Designing a minibinder against a DUF4351 domain

The target is a DUF4351 domain-containing protein from a Poribacteria bacterium, and the sequence used may be one domain of it.

Target sequence: MQESPFYEIIMQRGIERGIEQGALQNCIKNILSILTERFPLSDTEPVAEILEPIQDLDRLSELHRKAVQTSSIDSFLQEVETQEK

Starting binder, 85 residues: SEEEAKKIIEKLLRIFEREAEKLKKPKDKEEGKEVIEILRKGEIDKEHLKKIHHLILILRVRGHSATPELAALWERLAKEVEASQ

Structure prediction before any mutation:
């Protein structure tokens, strides 16, 4: 079966969206992994709810770096809330 | 000290009794009841600290204004529990 040029464009946009969503989800997973390792007395599942709506990979990359440096989960969350404006 | 931990637990209990009443999801309500019972017994170990902090994070995700105070109290309690090893 031959695919029309229009179908190929739609499929390519779908593939690009899937790759972007995968990169966002991987970055969130890495942030949560760092927080869990650094703060073992906490369950980071609720933090995932705060990070999941973020669709900006540059923003998540910045938060990844802050997760390494933060003094507590609450300080990390203050950074997330402040910069979302 | 044991006296300091009891004061922290009582402050946490008063705040959680007020704030957990506002939770809507059945799962969150059940966790609220569990944490309140833990605090009422007053014998707090590291697994209890994890459950208490998980509820604080749930409250934060739900937008409760008392969560900075709760987080500060939790950090103090965690130090008291670790010091009693």
């Amino acid at each position: 079966m031959q695919e029309s040029p229009f179908y190929e464009i739609i499929m390519q946009r779908g593939i690009e969206r899937g790759i972007e969503q995968g990169a966002l989800q991987n970055c969130i997973k890495n942030i949560l992994s760092i927080l869990t390792e650094r703060f073992p007395l906490s369950d980071t599942e609720p933090v995932a709810e705060i990070l999941e709506p973020i669709q900006d990979l540059d923003r998540l990359s910045e938060l990844h770096r802050k997760a390494v440096q933060t003094s507590s989960i609450d300080s990390f969350l203050q950074e997330v809330e402040t910069q979302e404006k | 000290s044991e006296e300091e931990a009891k004061k922290i637990i009582e402050k946490l209990l008063r705040i959680f009794e007020r704030e957990a009443e506002k939770l809507k999801k059945p799962k969150d309500k059940e966790e609220g009841k569990e944490v309140i019972e833990i605090l009422r017994k007053g014998e707090i170990d590291k697994e209890h600290l994890k459950k208490i902090h998980h509820l604080i994070l749930i409250l934060r995700v739900r937008g409760h204004s008392a969560t900075p105070e709760l987080a500060a109290l939790w950090e103090r309690l965690a130090k008291e529990v670790e010091a009693s090893q």

The site includes a target loop, P40 to D43, and nearby helical surfaces where nonpolar P46, I50, I73 and L77 lie among acidic E49, D74 and E81. The binder meets it with helices 3 and 4. Structures and outcomes alike come from computation, not from measurement.

Each round makes swaps in the binder and compares the variant with the current lead, initially the starting design.

1. The swaps are H54->Y, V61->I and P68->N. On helix 3, H54 rests against target D43 and P46, and V61 against target P46, E49 and I50; P68, on helix 4, has no stable contact. Binding-wise, the variant is predicted to be greatly improved, and it becomes the current lead. Y54 keeps both partners, I61 keeps P46 and I50, and N68 hydrogen-bonds to target Q78. Binder H53 gains a hydrogen bond to target D74 but leaves I73, while binder R60 loses its salt bridge to target E81. Fuller packing and new hydrogen bonds may both help, but no single swap can be credited.

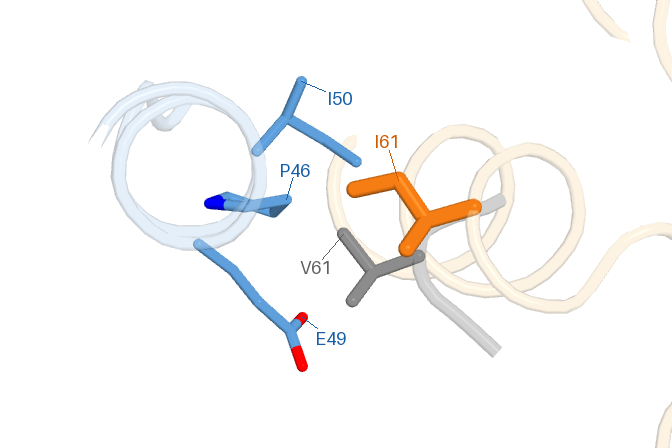
V61->I beside target P46, E49 and I50, with the old side chain gray, the new one orange and target residues blue. Only one of the repeated predictions is pictured each time, with dashes for its possible hydrogen bonds; the text follows the consensus of the predictions, so the two can differ.

2. Next come K50->H, E75->R and A78->R. K50, on helix 3, lies along target L41, S42 and D43. On helix 4, E75 sits near the like charge of target D74, and A78 grazes target L41. These swaps render the binder far less potent in the prediction. The variant cannot be placed reliably on the target. Losing the long lysine beside the acidic loop may contribute, though the three effects cannot be separated.

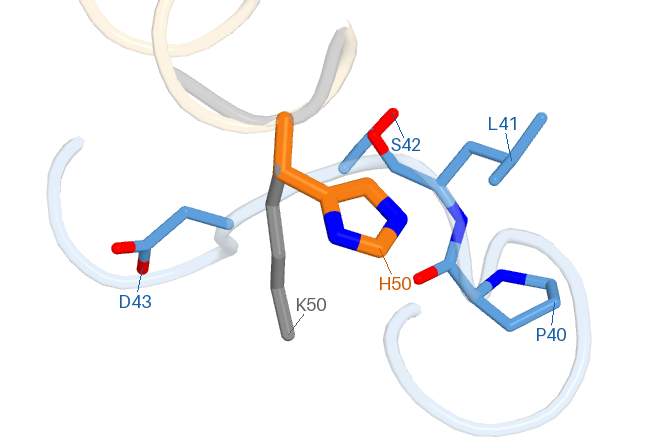
K50->H, overlaid on the earlier pose, with target P40, L41, S42 and D43.

3. L49->M, L57->E and R60->T all fall on helix 3. L49 brushes target L41, L57 packs against target P46 and I73, and R60 pairs with target D74 while leaning on L77. Were the binder to take on all three, the expected result would be a large loss of binding. No dependable complex emerges. Plausibly, glutamate suits the nonpolar patch poorly and threonine cannot replace the salt bridge.

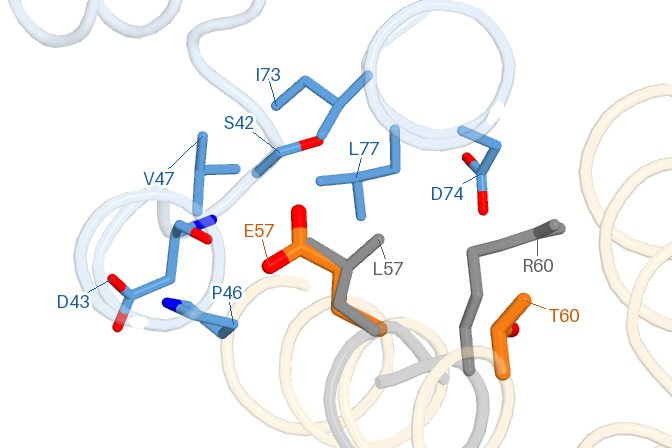
L57->E and R60->T, overlaid on the earlier pose, near target P46, I73, D74 and L77.

4. A71->Q enlarges a helix 4 residue that sits against target D74. Binding-wise, the variant is predicted to be severely impaired. Q71 still touches D74, and binder E75 is no longer close to that like charge. The contacts do not explain the loss, although space here may be tight.

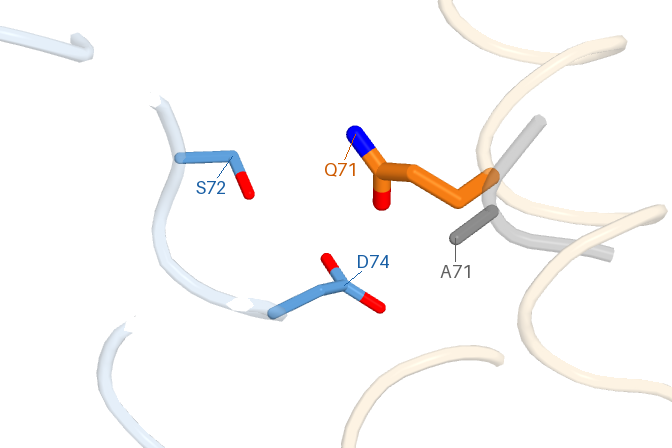
A71->Q with target S72 and D74.

5. H53->Y replaces the helix 3 histidine that hydrogen-bonds to target S42 and D74. The swap renders the binder much less potent, by prediction. Its position on the target becomes uncertain. Histidine's two ring nitrogens can link two partners, an arrangement tyrosine probably cannot reproduce.

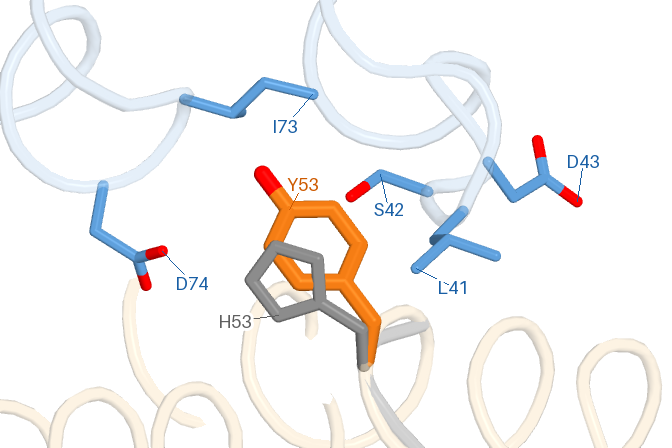
H53->Y, overlaid on the earlier pose, near target S42, I73 and D74.

6. A71->V puts a branched side chain in place of the alanine against target D74. Were the binder to adopt it, the predicted result would be a loss of binding. V71 keeps the contact, but binder R60 trades target D74 for E81, and binder N68 loses its hydrogen bond to target Q78. Together with glutamine, this suggests that position 71 has little room.

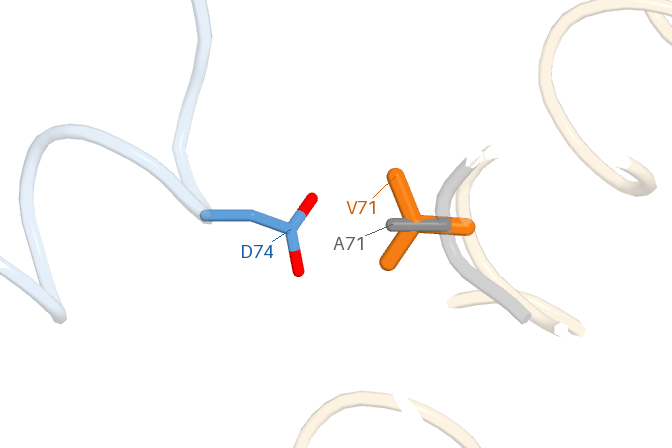
A71->V with target D74.

7. E75->K reverses the helix 4 charge that lies near target D74. Binding-wise, the modelled variant is badly impaired. No trustworthy pose is found. Replacing repulsion with attraction sounds helpful, and the contacts do not say why it fails here.

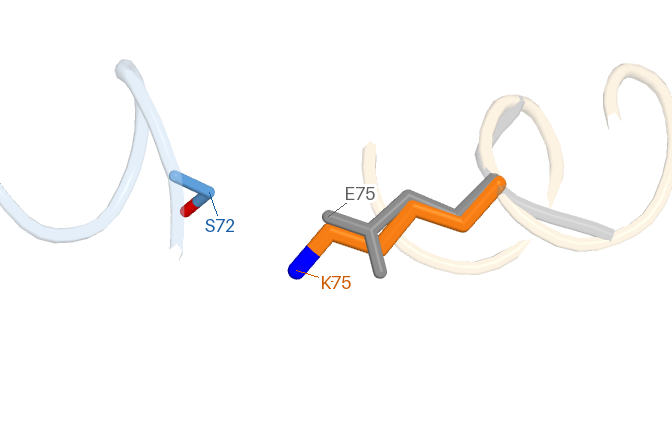
E75->K, overlaid on the earlier pose, with target S72.

8. E82->Y changes a helix 4 residue that packs against target L41. The swap is predicted to render the binder less potent. Y82 finds no lasting partner on the target, perhaps because its bulky ring fits this edge poorly.

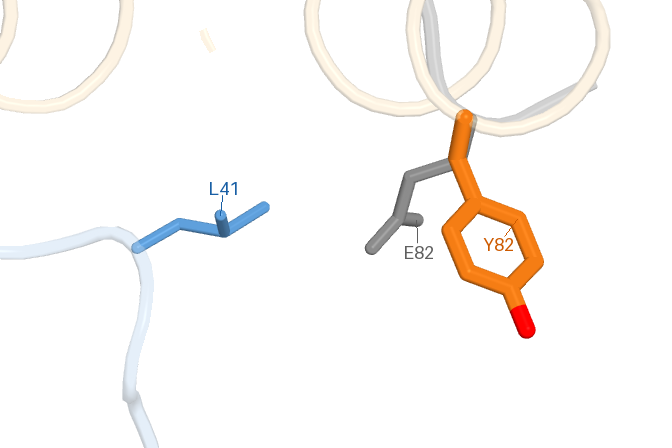
E82->Y with target L41.

9. This round combines K27->I, H53->N and L57->Y. K27, on helix 2, just reaches target E45; H53 links target S42 and D74; L57 covers target P46 and I73. Were the binder to carry these swaps, the computed result would be a steep loss of binding. The model settles on no clear pose. Two central positions change together, so either could be responsible, and K27->I is not cleared.

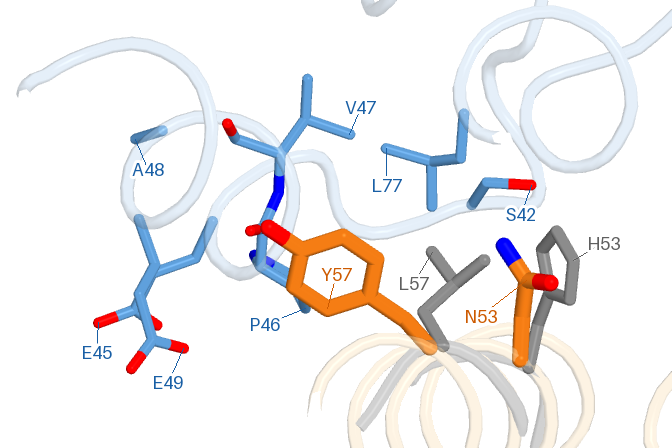
L57->Y and H53->N, overlaid on the earlier pose, near target S42, E45, P46 and L77.

10. H53->P again replaces the link between target S42 and D74. Binding-wise, the variant is expected to be greatly impaired. It has no reliable placement. Proline cannot make the histidine's hydrogen bonds and may also distort helix 3.

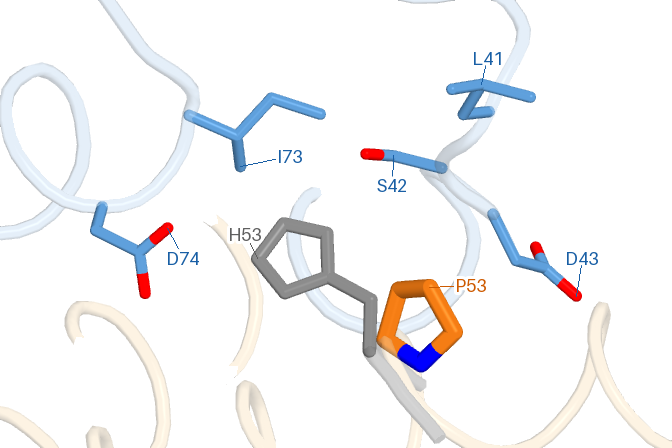
H53->P, overlaid on the earlier pose, near target S42, I73 and D74.

11. W74->S shrinks the binder's helix 4 tryptophan, which packs against target L41. This renders the binder far less potent in the model. The complex is no longer well defined. Serine probably leaves L41 poorly covered, and the binder's own packing may suffer too.

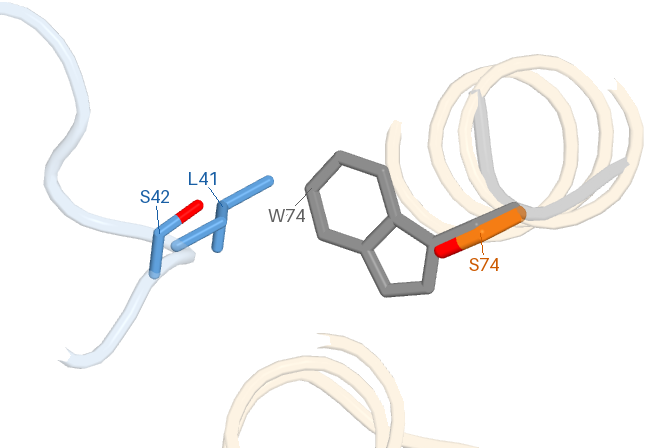
W74->S, overlaid on the earlier pose, with target L41 and S42.

12. E82->V revisits the glutamate against target L41. Were the binder to take on valine, the predicted result would be an improvement in binding, and the variant becomes the current lead. V82 only skims L41, so added contact is not the explanation. Shedding a negative charge near an acidic target may help, provided the replacement is compact, unlike tyrosine.

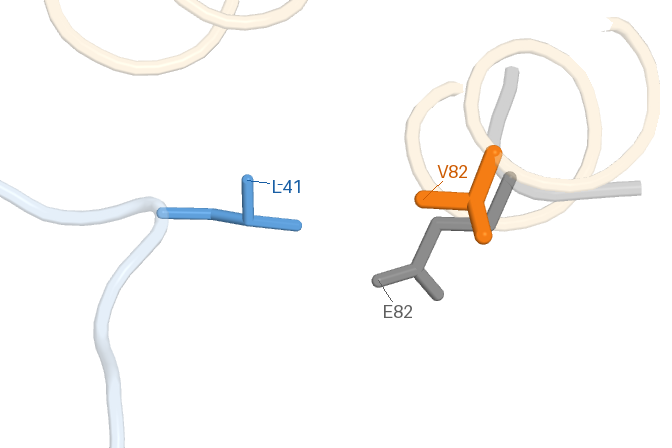
E82->V with target L41.

13. R62->Y replaces the helix 3 arginine that forms a salt bridge with target E49. Binding-wise, the prediction is an impaired variant. Y62 makes no steady contact. Binder I61 now touches E49 and binder R60 gains a bridge to target E81, but these apparently do not repay the lost charge pair.

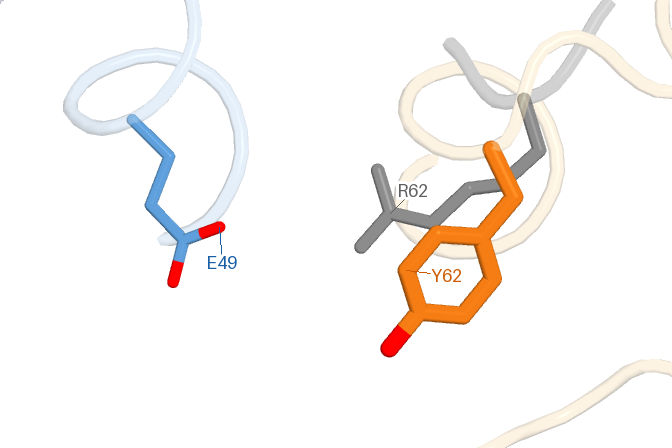
R62->Y with target E49.

14. The swaps are Y54->T, R62->Y and E75->D. Y54 lies on target D43 and P46, R62 pairs with target E49, and E75 now just grazes target S72. Together they render the binder much less potent, as modelled. T54 hardly reaches its partners, Y62 and D75 hold none, and binder I58 slips off target P46. The drop is larger than with R62->Y alone, so one or both of the other swaps probably add to it.

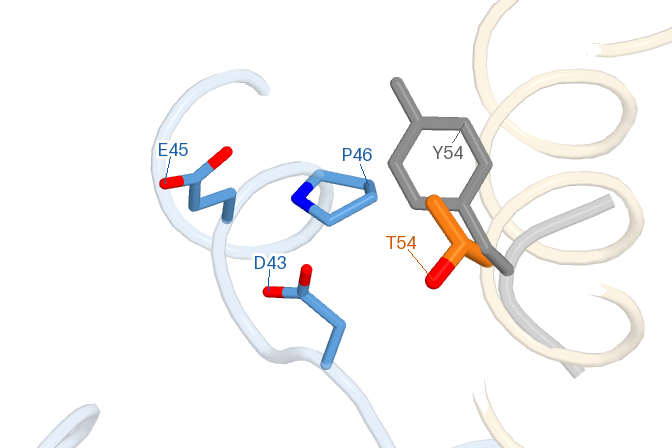
Y54->T with target D43, E45 and P46.

15. Y54->L, R60->A and E75->D alter the ring on target D43 and P46, the arginine on target D74 and L77, and the glutamate near target S72. Were the binder to take these on, a large loss of binding would be expected. No convincing pose results. Removing the R60 salt bridge is a plausible cause, though it is not isolated.

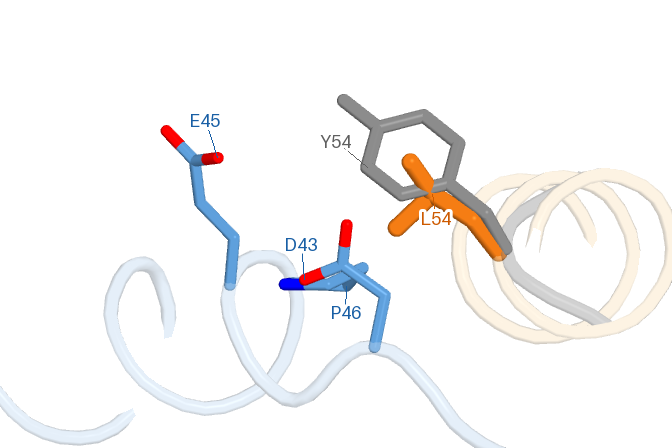
Y54->L, overlaid on the earlier pose, with target D43, E45 and P46.

16. Y54->H, L57->K and I61->S change three residues that meet target P46. Y54 also touches target D43, L57 touches target I73 and L77, and I61 touches target I50. Binding-wise, the variant is computed to be severely impaired. Its docking is unresolved. The starting design binds in the model with H54, so suspicion falls mainly on the charged and polar groups brought to the nonpolar patch.

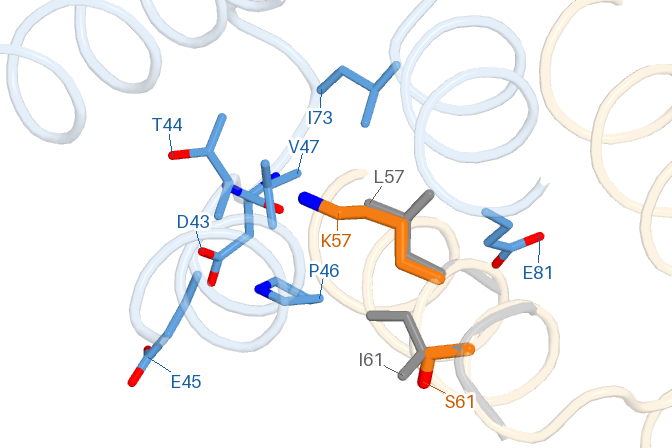
L57->K and I61->S, overlaid on the earlier pose, near target P46, V47 and I73.

17. K51->R, L55->I and L59->M are conservative swaps at helix 3 positions with no stable target contact. They render the binder more potent in the prediction, and the variant becomes the current lead. The new residues have no stable target contact either. The interface offers no explanation, though the swaps might subtly adjust how helix 3 sits.

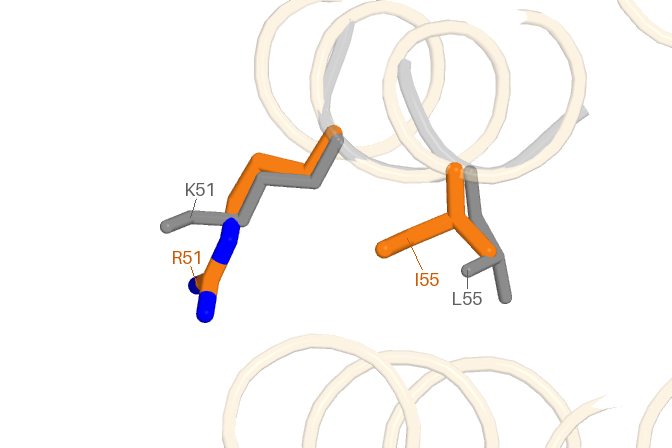
K51->R and L55->I, with no target residue close enough to be drawn.

18. Y54->G removes the side chain that rests on target D43 and P46. Were the binder to accept it, the predicted result would be a loss of binding. G54 scarcely touches either residue. The ring's packing probably matters, and glycine may also loosen the helix.

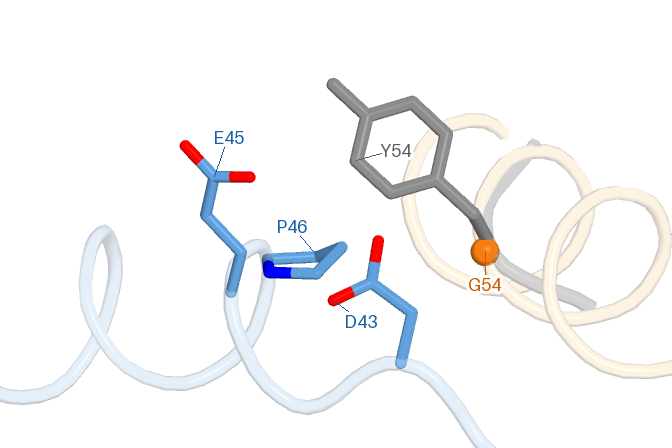
Y54->G with target D43, E45 and P46.

The best design is the lead from round 17, carrying H54->Y, V61->I, P68->N, E82->V, K51->R, L55->I and L59->M. Its interface is modelled with confidence, and it is predicted to bind far better than the starting design.

Final sequence: SEEEAKKIIEKLLRIFEREAEKLKKPKDKEEGKEVIEILRKGEIDKEHLKRIHYIILIMRIRGHSATNELAALWERLAKEVVASQ

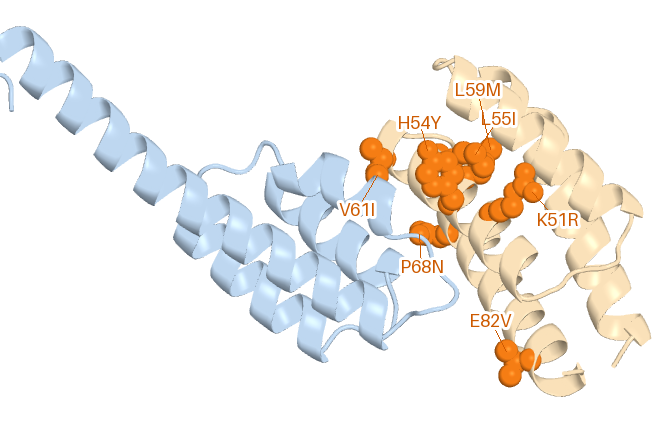
The final complex, with the target pale blue, the binder pale orange and side chains that differ from the start as orange spheres.

For this target, the predictions favor a nonpolar center flanked by specific polar contacts. Binder Y54, L57, I58 and I61 surround target P46, with L57 reaching target I73 and I61 reaching target I50 and L77. At the loop, binder W74, K46 and K50 cover target L41. Binder H53 links target S42 and D74, R60 and R62 pair with target D74 and E49, and N68 hydrogen-bonds to target Q78. The support is most direct for H53, Y54, R62 and W74, each tested alone; K50, L57, R60, I61 and N68 change only in combinations.

The predictions also favor alanine at binder position 71 and compact valine at 82. They disfavor bulk at either position, small residues at 54 or 74, and probably charged or polar groups at 57 and 61. Despite the target's acidity, they also disfavor a positive charge in place of binder E75.